The target was aldehyde-activating protein: MSDHKARCACGAVEIALSGSPVLQCYCHCSDCRDWLGAPVHGATGWPKAQVRWVKGADNVTTYKRTENSHRKSCKSCGGAVLVEHPSIGVVDVLASNIKDMKFSPSMHIYYGERMIDMKDGLPKFRKAPAALGGDGETMPE

The starting antibody Fv, numbered sequentially along each chain, was: VH: EVQLVESGGGLVQPGGSLRLSCAASGFTFKNNDMHWVRQAPGKGLEWVASINAFVGITYYADSVKGRFTISADTSKNTAYLQMNSLRAEDTAVYYCARDYPETMEIVFDYWGQGTLVTVSS VL: DIQMTQSPSSLSASVGDRVTITCRASQSISNYLAWYQQKPGKAPKLLIYSASTLASGVPSRFSGSRSGTDFTLTISSLQPEDFATYYCQQSYEFPFTFGQGTKVEIK

Predicted structure:
């Protein structure tokens, strides 16, 4: 399998990723924007079986906005690392933390909550595609 | 009251096929990974296959890859293991198991009672 | 593939004994190690995950520890219901693999 690595800003937390992500997208939801302090989130989705904590698993803080959204940051540098979704067995790894993988998004989700228009020709879902539990409704860019 | 009930085991000749079912209750099936683990008589445990039902991705042990197919029908709260081209070494009790939802590691917190598959001439 | 080697393969012990079972991984698996108990004719039961975390409802006489690639299951005071076979399992990478088992028998 191909392996990738994700790191926090200081390197105290290290994540190994096997294979390829099942999704790469821009997420515009307000929860992501508020947590990251960013106008949009570059997200990569990984089945939990493909994600391993190599270093610093005990050196993270967790913000549990819901039981199904566990946002993890490095205790040393404060850098965001990933979001665990326990109820679906998926991990959202920040694309910017994967140092050896080019971010290749295929869509925008929660575009109805956006604070920036992005006219890149990618599908814009108001919430999410059906495969991610949404209604599949798209919007103009 | 999580319950997992396997069915579909039995005696089959080499080269034959069987489909195992794992009926789940007491939790929302579509939101959990499901696994098959087998145990040959008098032997240890061997992981066989896994499915993340939400994203539809599957994983297989090399010994069964190309012959077995794991699937899930979330409307029936049921996982399946389609076993083709069966061999004598596939003889085992087959357990289905639930992935422990409170951790992001793959750990089997509930197991069914198992169903015996015997592959013999 | 990651091989998990358990020792001993079997042991005999008396009620009240301290029992120690070890499991060695063929490579680093971090804390991705679980322990299961299996009684004859029954499915395995989860005892410990993340190397040292007790599963819900498991008696406190069970404990797990890690030193590098060596993992230990300890039963501090063996009870009659603890006579069973014990398996370790790694979940660090596919294929997920189990140790060959350790049978704990009454002396």
């Amino acid at each position: 399998m191909s392996d990738h690595k994700a790191r926090c800003a200081c390197g105290a937390v290290e994540i190994a990723l096997s294979g390829s992500p099942v999704l790469q997208c821009y997420c515009h939801c307000s929860d992501c924007r508020d947590w990251l302090g960013a106008p949009v989130h570059g997200a990569t989705g990984w089945p939990k079986a493909q994600v391993r904590w190599v270093k610093g698993a005990d050196n993270v803080t967790t913000y549990k906005r819901t039981e199904n959204s566990h946002r993890k940051s490095c205790k040393s540098c404060g850098g965001a690392v990933l979001v665990e979704h326990p109820s679906i067995g998926v991990v959202d790894v920040l694309a910017s933390n994967i140092k050896d993988m080019k971010f290749s998004p295929s869509m925008h989700i929660y575009y109805g909550e956006r604070m920036i228009d992005m006219k890149d020709g990618l599908p814009k879902f108001r919430k999410a595609p059906a495969a991610l539990g949404g209604d599949g409704e798209t919007m103009p860019e | 009251e999580v319950q997992l009930v396997e069915s579909g085991g039995g005696l089959v000749q080499p080269g034959g096929s069987l489909r195992l079912s794992c009926a789940a209750s007491g939790f929302t099936f579509k939101n959990n990974d499901m696994h098959w683990v087998r145990q040959a008589p008098g032997k240890g445990l061997e992981w066989v296959a896994s499915i993340n039902a939400f994203v539809g991705i599957t994983y297989y042990a090399d010994s069964v890859k190309g012959r077995f197919t794991i699937s899930a029908d979330t409307s029936k709260n049921t996982a399946y293991l389609q076993m083709n081209s069966l061999r004598a070494e596939d003889t085992a009790v087959y357990y289905c198991a639930r992935d422990y939802p409170e951790t992001m590691e793959i750990v089997f917190d509930y197991w069914g009672q198992g169903t015996l598959v015997t592959v013999s001439s | 593939d990651i091989q998990m080697t358990q020792s001993p393969s079997s042991l005999s012990a008396s009620v009240g004994d301290r029992v120690t079972i070890t499991c060695r991984a063929s490579q680093s698996i971090s804390n991705y190690l679980a322990w299961y108990q299996q009684k004859p004719g029954k499915a395995p039961k989860l005892l410990i995950y993340s190397a040292s975390t007790l599963a819900s409802g498991v008696p406190s006489r069970f404990s797990g520890s890690r030193s590098g690639t060596d993992f230990t299951l300890t039963i501090s005071s063996l009870q009659p219901e603890d006579f069973a076979t014990y398996y370790c399992q790694q979940s660090y990478e596919f294929p997920f693999t189990f140790g060959q088992g350790t049978k704990v028998e009454i002396k």

All structures and binding effects here were computed, not measured, and may be mistaken.

## Round 1

Light-chain S30->M / Y32->M replaced a serine that grazed target W53 and a tyrosine that lay against target R52 and hydrogen-bonded to the W53 backbone. In this model, the pair appeared to leave the antibody worse at binding. Light-chain M30 reached target V54 and light-chain E93 formed a salt bridge with R52, but M32 only brushed W53. Methionine lacks tyrosine's hydroxyl, so the lost hydrogen bond may have outweighed those gains.

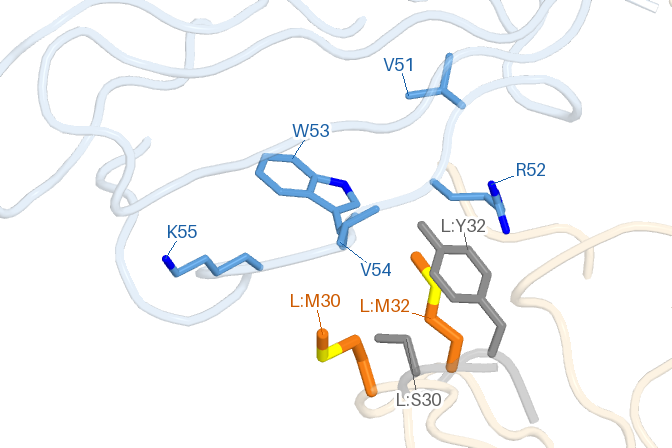
Light-chain S30->M / Y32->M near target R52, W53 and V54, with old side chains gray, new ones orange and target residues blue. In every panel, a dashed line is a polar contact in that particular model; a bond that most other predictions lack is treated as absent in the text.

## Round 2

Heavy-chain F54->P / light-chain Y32->L removed one aromatic ring from target I88 and L132, and another from target R52 and W53. The predicted consequence was greatly weakened binding. No reliable pose emerged, so losing both rings is only a plausible explanation.

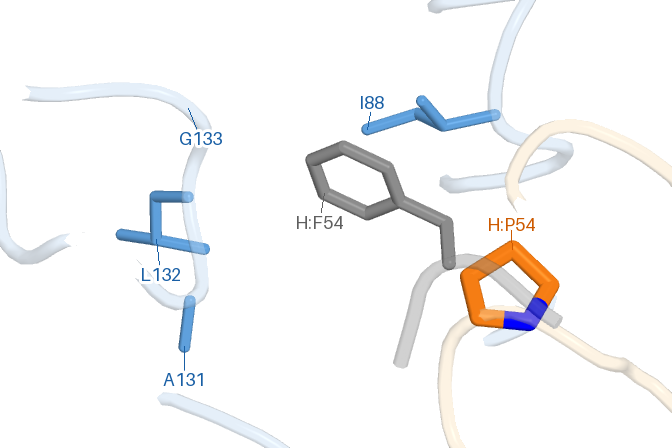
Heavy-chain F54->P near target I88 and L132.

## Round 3

Heavy-chain D33->F / light-chain F94->R changed residues that grazed target K48 and rested on target A49, respectively. For this pair, predicted binding held, and the starting sequence remained the working design. F33 covered target P47 and K48, but R94 made only glancing contacts and heavy-chain N52 lost its hydrogen bond to target G89. Gains and losses may have cancelled.

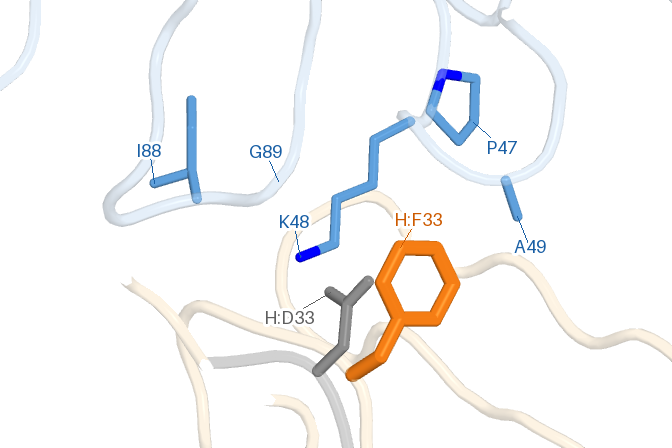
Heavy-chain D33->F near target P47 and K48.

## Round 4

Heavy-chain M104->D / light-chain Y32->M replaced the methionine against target K48, E84 and P86, and the tyrosine at target R52 and W53. Judged against the working design, the modelled hold was looser. D104 hydrogen-bonded to W53 but sat near the similarly negative E84, suggesting repulsion. M32 lay against R52 and W53 without tyrosine's hydrogen bond, another possible cost.

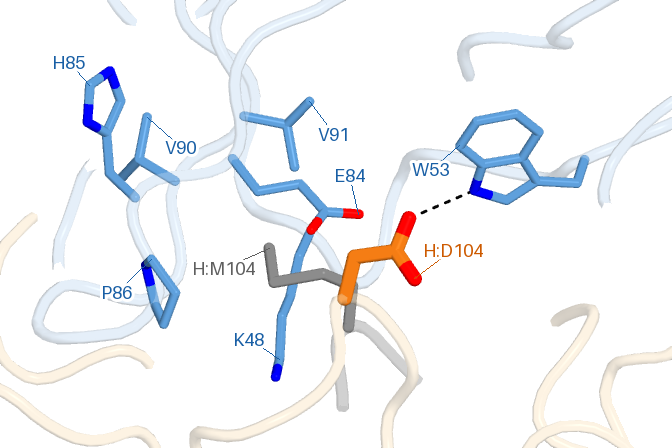
Heavy-chain M104->D near target W53 and E84.

## Round 5

Heavy-chain F54->W / Y59->L enlarged the ring on target I88 and L132 and removed a tyrosine that touched target A49 and hydrogen-bonded to Q50. The model suggested a far poorer binder. It could not place the antibody confidently, leaving the cause unresolved.

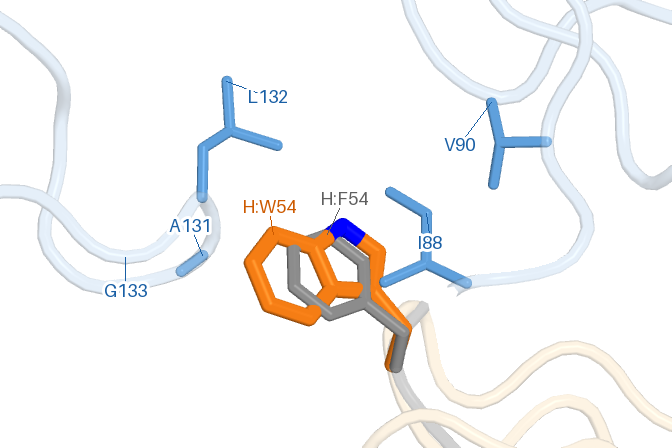
Heavy-chain F54->W near target I88 and L132.

## Round 6

Light-chain Y32->I / Y92->W changed both tyrosines lying against target R52. The computed result was preserved binding, and the pair was not adopted. I32 made no lasting contact, while W92 spread across target R52, W53 and V54. Its broader ring may have compensated for the missing Y32.

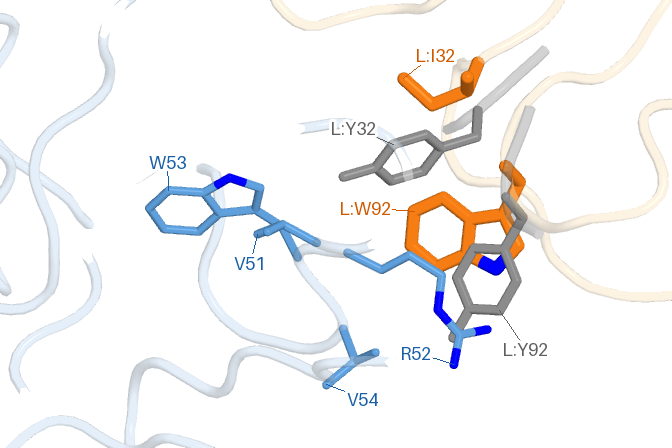
Light-chain Y32->I / Y92->W near target R52, W53 and V54.

## Round 7

Heavy-chain D33->R / light-chain F94->M altered the aspartate at the edge of target K48 and the ring on target A49. Here, predicted binding worsened sharply. Arginine might repel the positive K48, but there was no dependable structure to check that against.

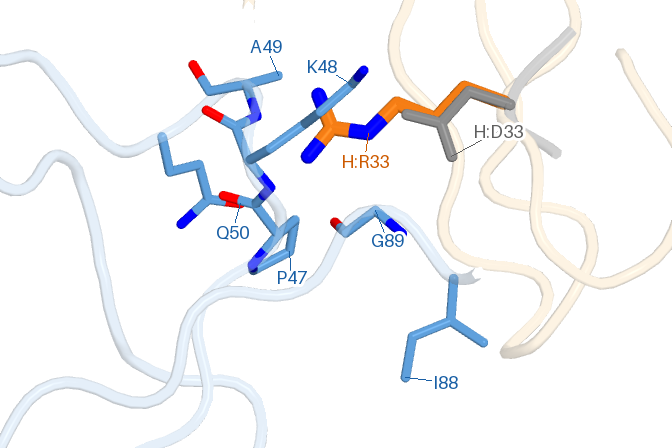
Heavy-chain D33->R, laid onto the earlier design's pose, near target K48.

## Round 8

Heavy-chain N31->T / F54->L changed the asparagine against target S87 and the ring against target I88 and L132. The predicted grip was looser than the working design's. T31 only skimmed S87 and I88, and L54 kept I88 but lost L132, so reduced packing was a likely cause.

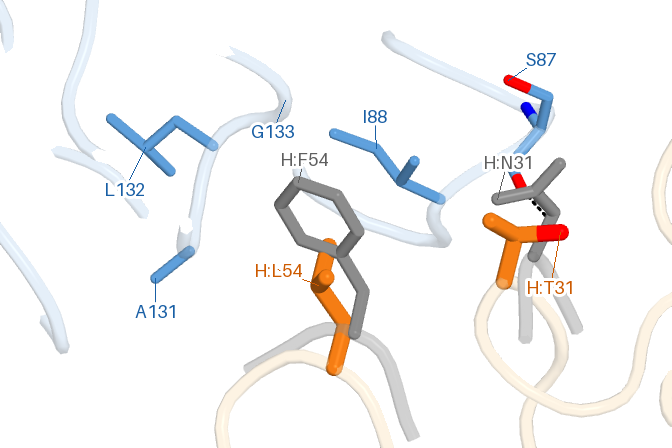
Heavy-chain N31->T / F54->L near target S87, I88 and L132.

## Round 9

Heavy-chain D99->T / light-chain Y92->H replaced the salt-bridge partner of target K48 and a ring on target R52. In the model, this variant appeared to bind less well. H92 stayed on R52 and added a backbone hydrogen bond. T99 touched K48 but could not pair with its charge, probably the larger change.

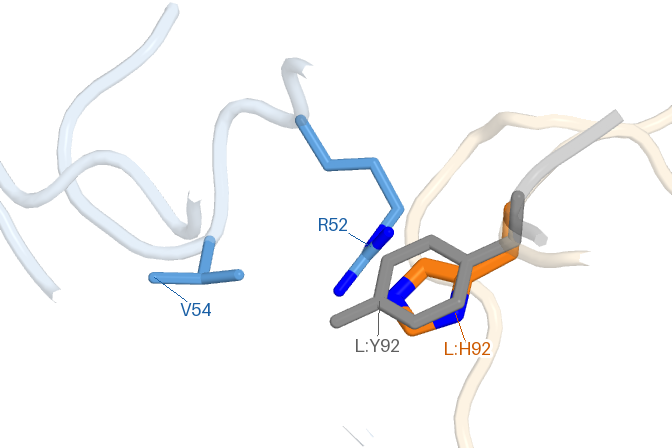
Light-chain Y92->H near target R52 and V54.

## Round 10

Heavy-chain M104->I / light-chain A55->Q changed the methionine on target K48, E84 and P86, and an alanine without stable target contact. The expected consequence was much the same binding, and neither mutation was kept. I104 nestled among target K48, V51, W53, E84 and V91, while Q55 remained unengaged. That hollow apparently accepted another hydrophobic shape.

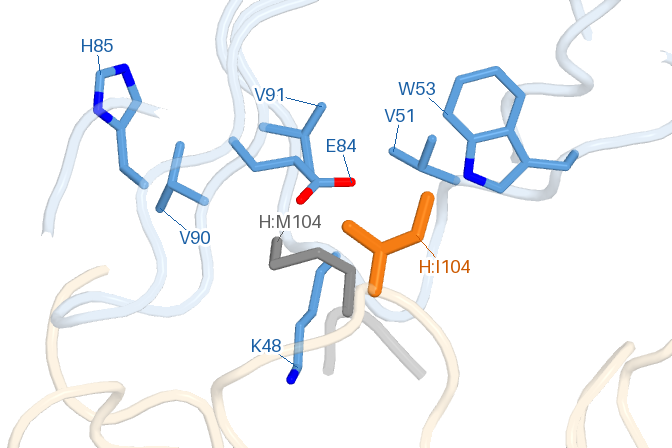
Heavy-chain M104->I near target V51, W53 and V91.

## Round 11

Heavy-chain I57->V / Y100->N shortened the isoleucine on target P47 and replaced a tyrosine that scarcely met target K48. With this pair, predicted binding improved, and both mutations entered the working design. V57 still touched P47, and the N100 backbone hydrogen-bonded to K48, although heavy-chain F54 lost target L132. The smaller asparagine may have let the loop settle around the lysine, but neither mutation was tested alone.

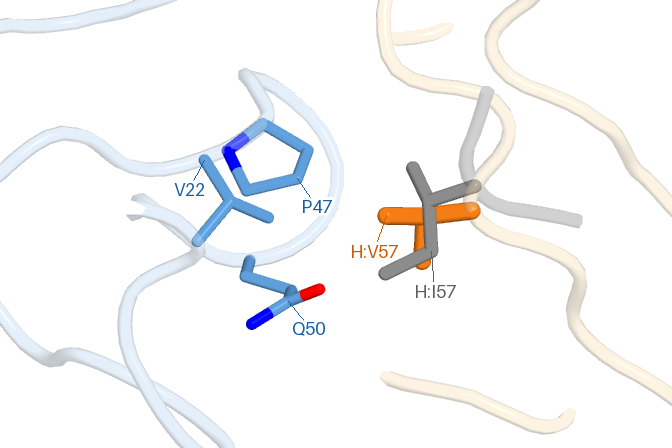
Heavy-chain I57->V near target V22 and P47.

## Round 12

Heavy-chain D99->E / light-chain Y92->F lengthened the acid paired with target K48 and removed the hydroxyl from a tyrosine on target R52. Against the updated working design, the computed hold was weaker. Yet E99 kept the salt bridge, F92 kept R52 and added target V54, and heavy-chain F54 regained target L132. The contacts did not explain the decline.

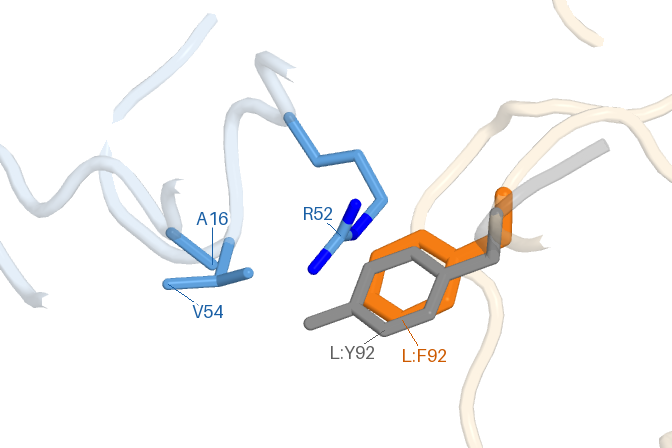
Light-chain Y92->F near target A16, R52 and V54.

## Round 13

Light-chain S30->V / F94->V replaced a serine, by then hydrogen-bonded to the target W53 backbone, and the ring on target A49. The model indicated a better binder, and both mutations joined the working design. V30 only brushed target W53 and V54, and V94 had no persistent contact. Heavy-chain F54 recovered target L132, which may have helped, but the valines' own contacts offered no explanation.

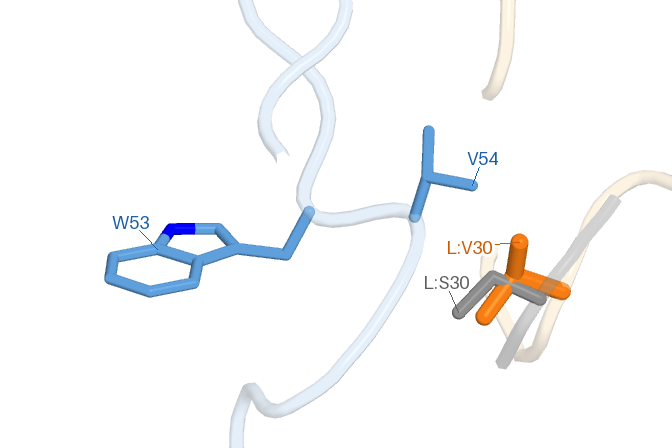
Light-chain S30->V near target W53 and V54.

## Round 14

Heavy-chain D33->Q / D99->I neutralized the aspartate grazing target K48 and the one salt-bridged to it. The predicted effect was much weaker binding. Both replacements stayed near K48, but heavy-chain N100 and light-chain Y92 lost their backbone hydrogen bonds to target K48 and R52, respectively. Enclosing a lysine without a countercharge was probably costly.

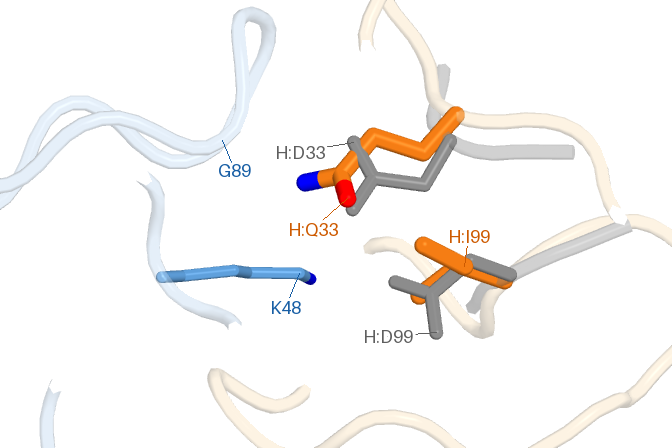
Heavy-chain D33->Q / D99->I near target K48 and G89.

## Round 15

Heavy-chain N52->Q / F54->Y extended the amide bonded to the backbone of target I88 and G89, and added a hydroxyl to the ring on target I88 and L132. For these mutations, modelled binding worsened. Q52 retained the hydrogen bonds and reached target P47, but Y54 lost L132. A polar tip may have suited that hydrophobic patch poorly, though the longer amide could also have contributed.

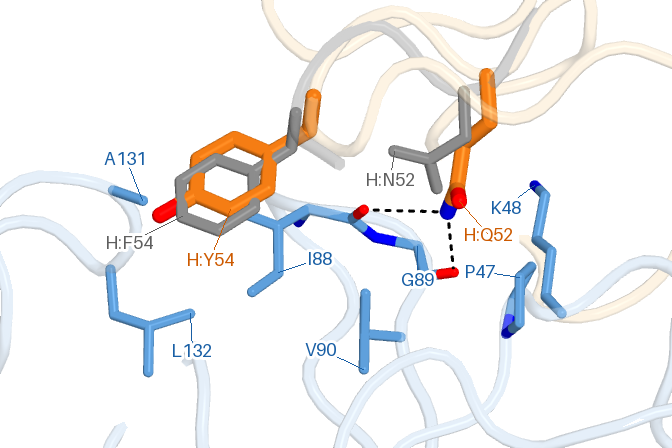
Heavy-chain N52->Q / F54->Y near target I88, G89 and L132.

## Round 16

Heavy-chain F54->W / light-chain Y92->L exchanged the ring on target I88 and L132 and the tyrosine on target R52. Compared with the working design, the predicted hold was far looser. Both packing contacts survived, but L92 lacked the backbone hydrogen bond to R52. That loss and tryptophan's bulk may have mattered, without clearly accounting for so large a drop.

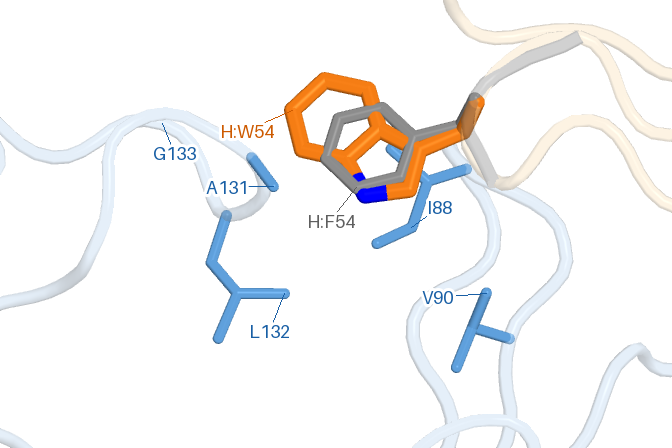
Heavy-chain F54->W near target I88, V90 and L132.

## Round 17

Heavy-chain F54->N / light-chain Y32->R replaced the phenylalanine on target I88 and L132 and the tyrosine at target R52 and W53. As modelled, the antibody appeared much worse at binding. N54 lost L132, R32 merely skimmed W53, and light-chain Y92 lost its backbone hydrogen bond to R52. New bonds from heavy-chain E105 to target K48 and light-chain E93 to R52 apparently could not make up for the missing rings.

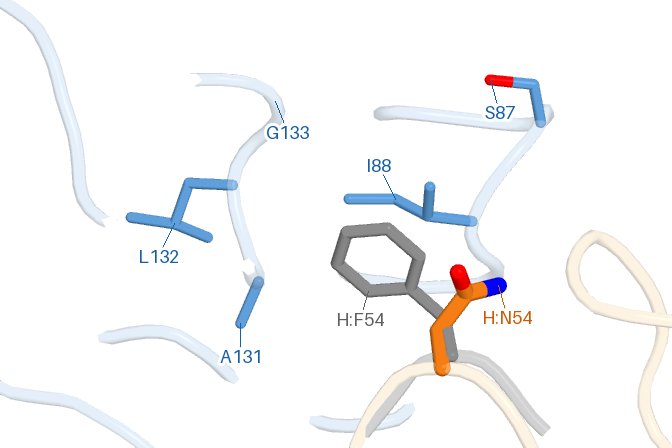
Heavy-chain F54->N near target I88 and L132.

## The final design

The best design by predicted binding carried heavy-chain I57->V / Y100->N and light-chain S30->V / F94->V, and its interface was modelled with confidence: VH: EVQLVESGGGLVQPGGSLRLSCAASGFTFKNNDMHWVRQAPGKGLEWVASINAFVGVTYYADSVKGRFTISADTSKNTAYLQMNSLRAEDTAVYYCARDNPETMEIVFDYWGQGTLVTVSS VL: DIQMTQSPSSLSASVGDRVTITCRASQSIVNYLAWYQQKPGKAPKLLIYSASTLASGVPSRFSGSRSGTDFTLTISSLQPEDFATYYCQQSYEVPFTFGQGTKVEIK

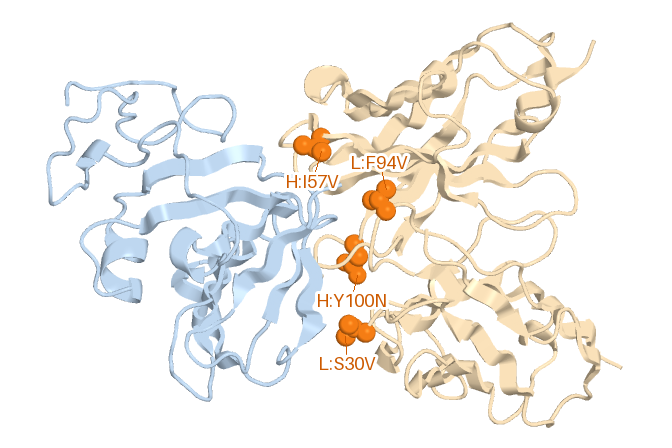
The final complex, with the target pale blue, the antibody pale orange and side chains changed from the start as orange spheres.

The predictions favored surrounding target K48 with a short acid at heavy-chain 99, backbone hydrogen bonds from heavy-chain 100 and 103, and hydrophobic packing from heavy-chain I106 and methionine or isoleucine at 104. Every variant replacing heavy-chain D99 fared worse, even with glutamate.

At target I88 and L132, they favored phenylalanine at heavy-chain 54, with heavy-chain N52 bonding to the nearby backbone. Heavy-chain V57 and Y59 covered target P47, A49 and Q50. Along target R52 and W53, they favored tyrosines at light-chain 32 and 92, although isoleucine at 32 was tolerated alongside tryptophan at 92. Light-chain 94 needed no ring.

The predictions argued against neutralizing the acids around target K48, placing an acid beside target E84, replacing heavy-chain F54, or stripping aromatic contact from target R52. Because mutations always came in pairs, each single-position preference remains an inference.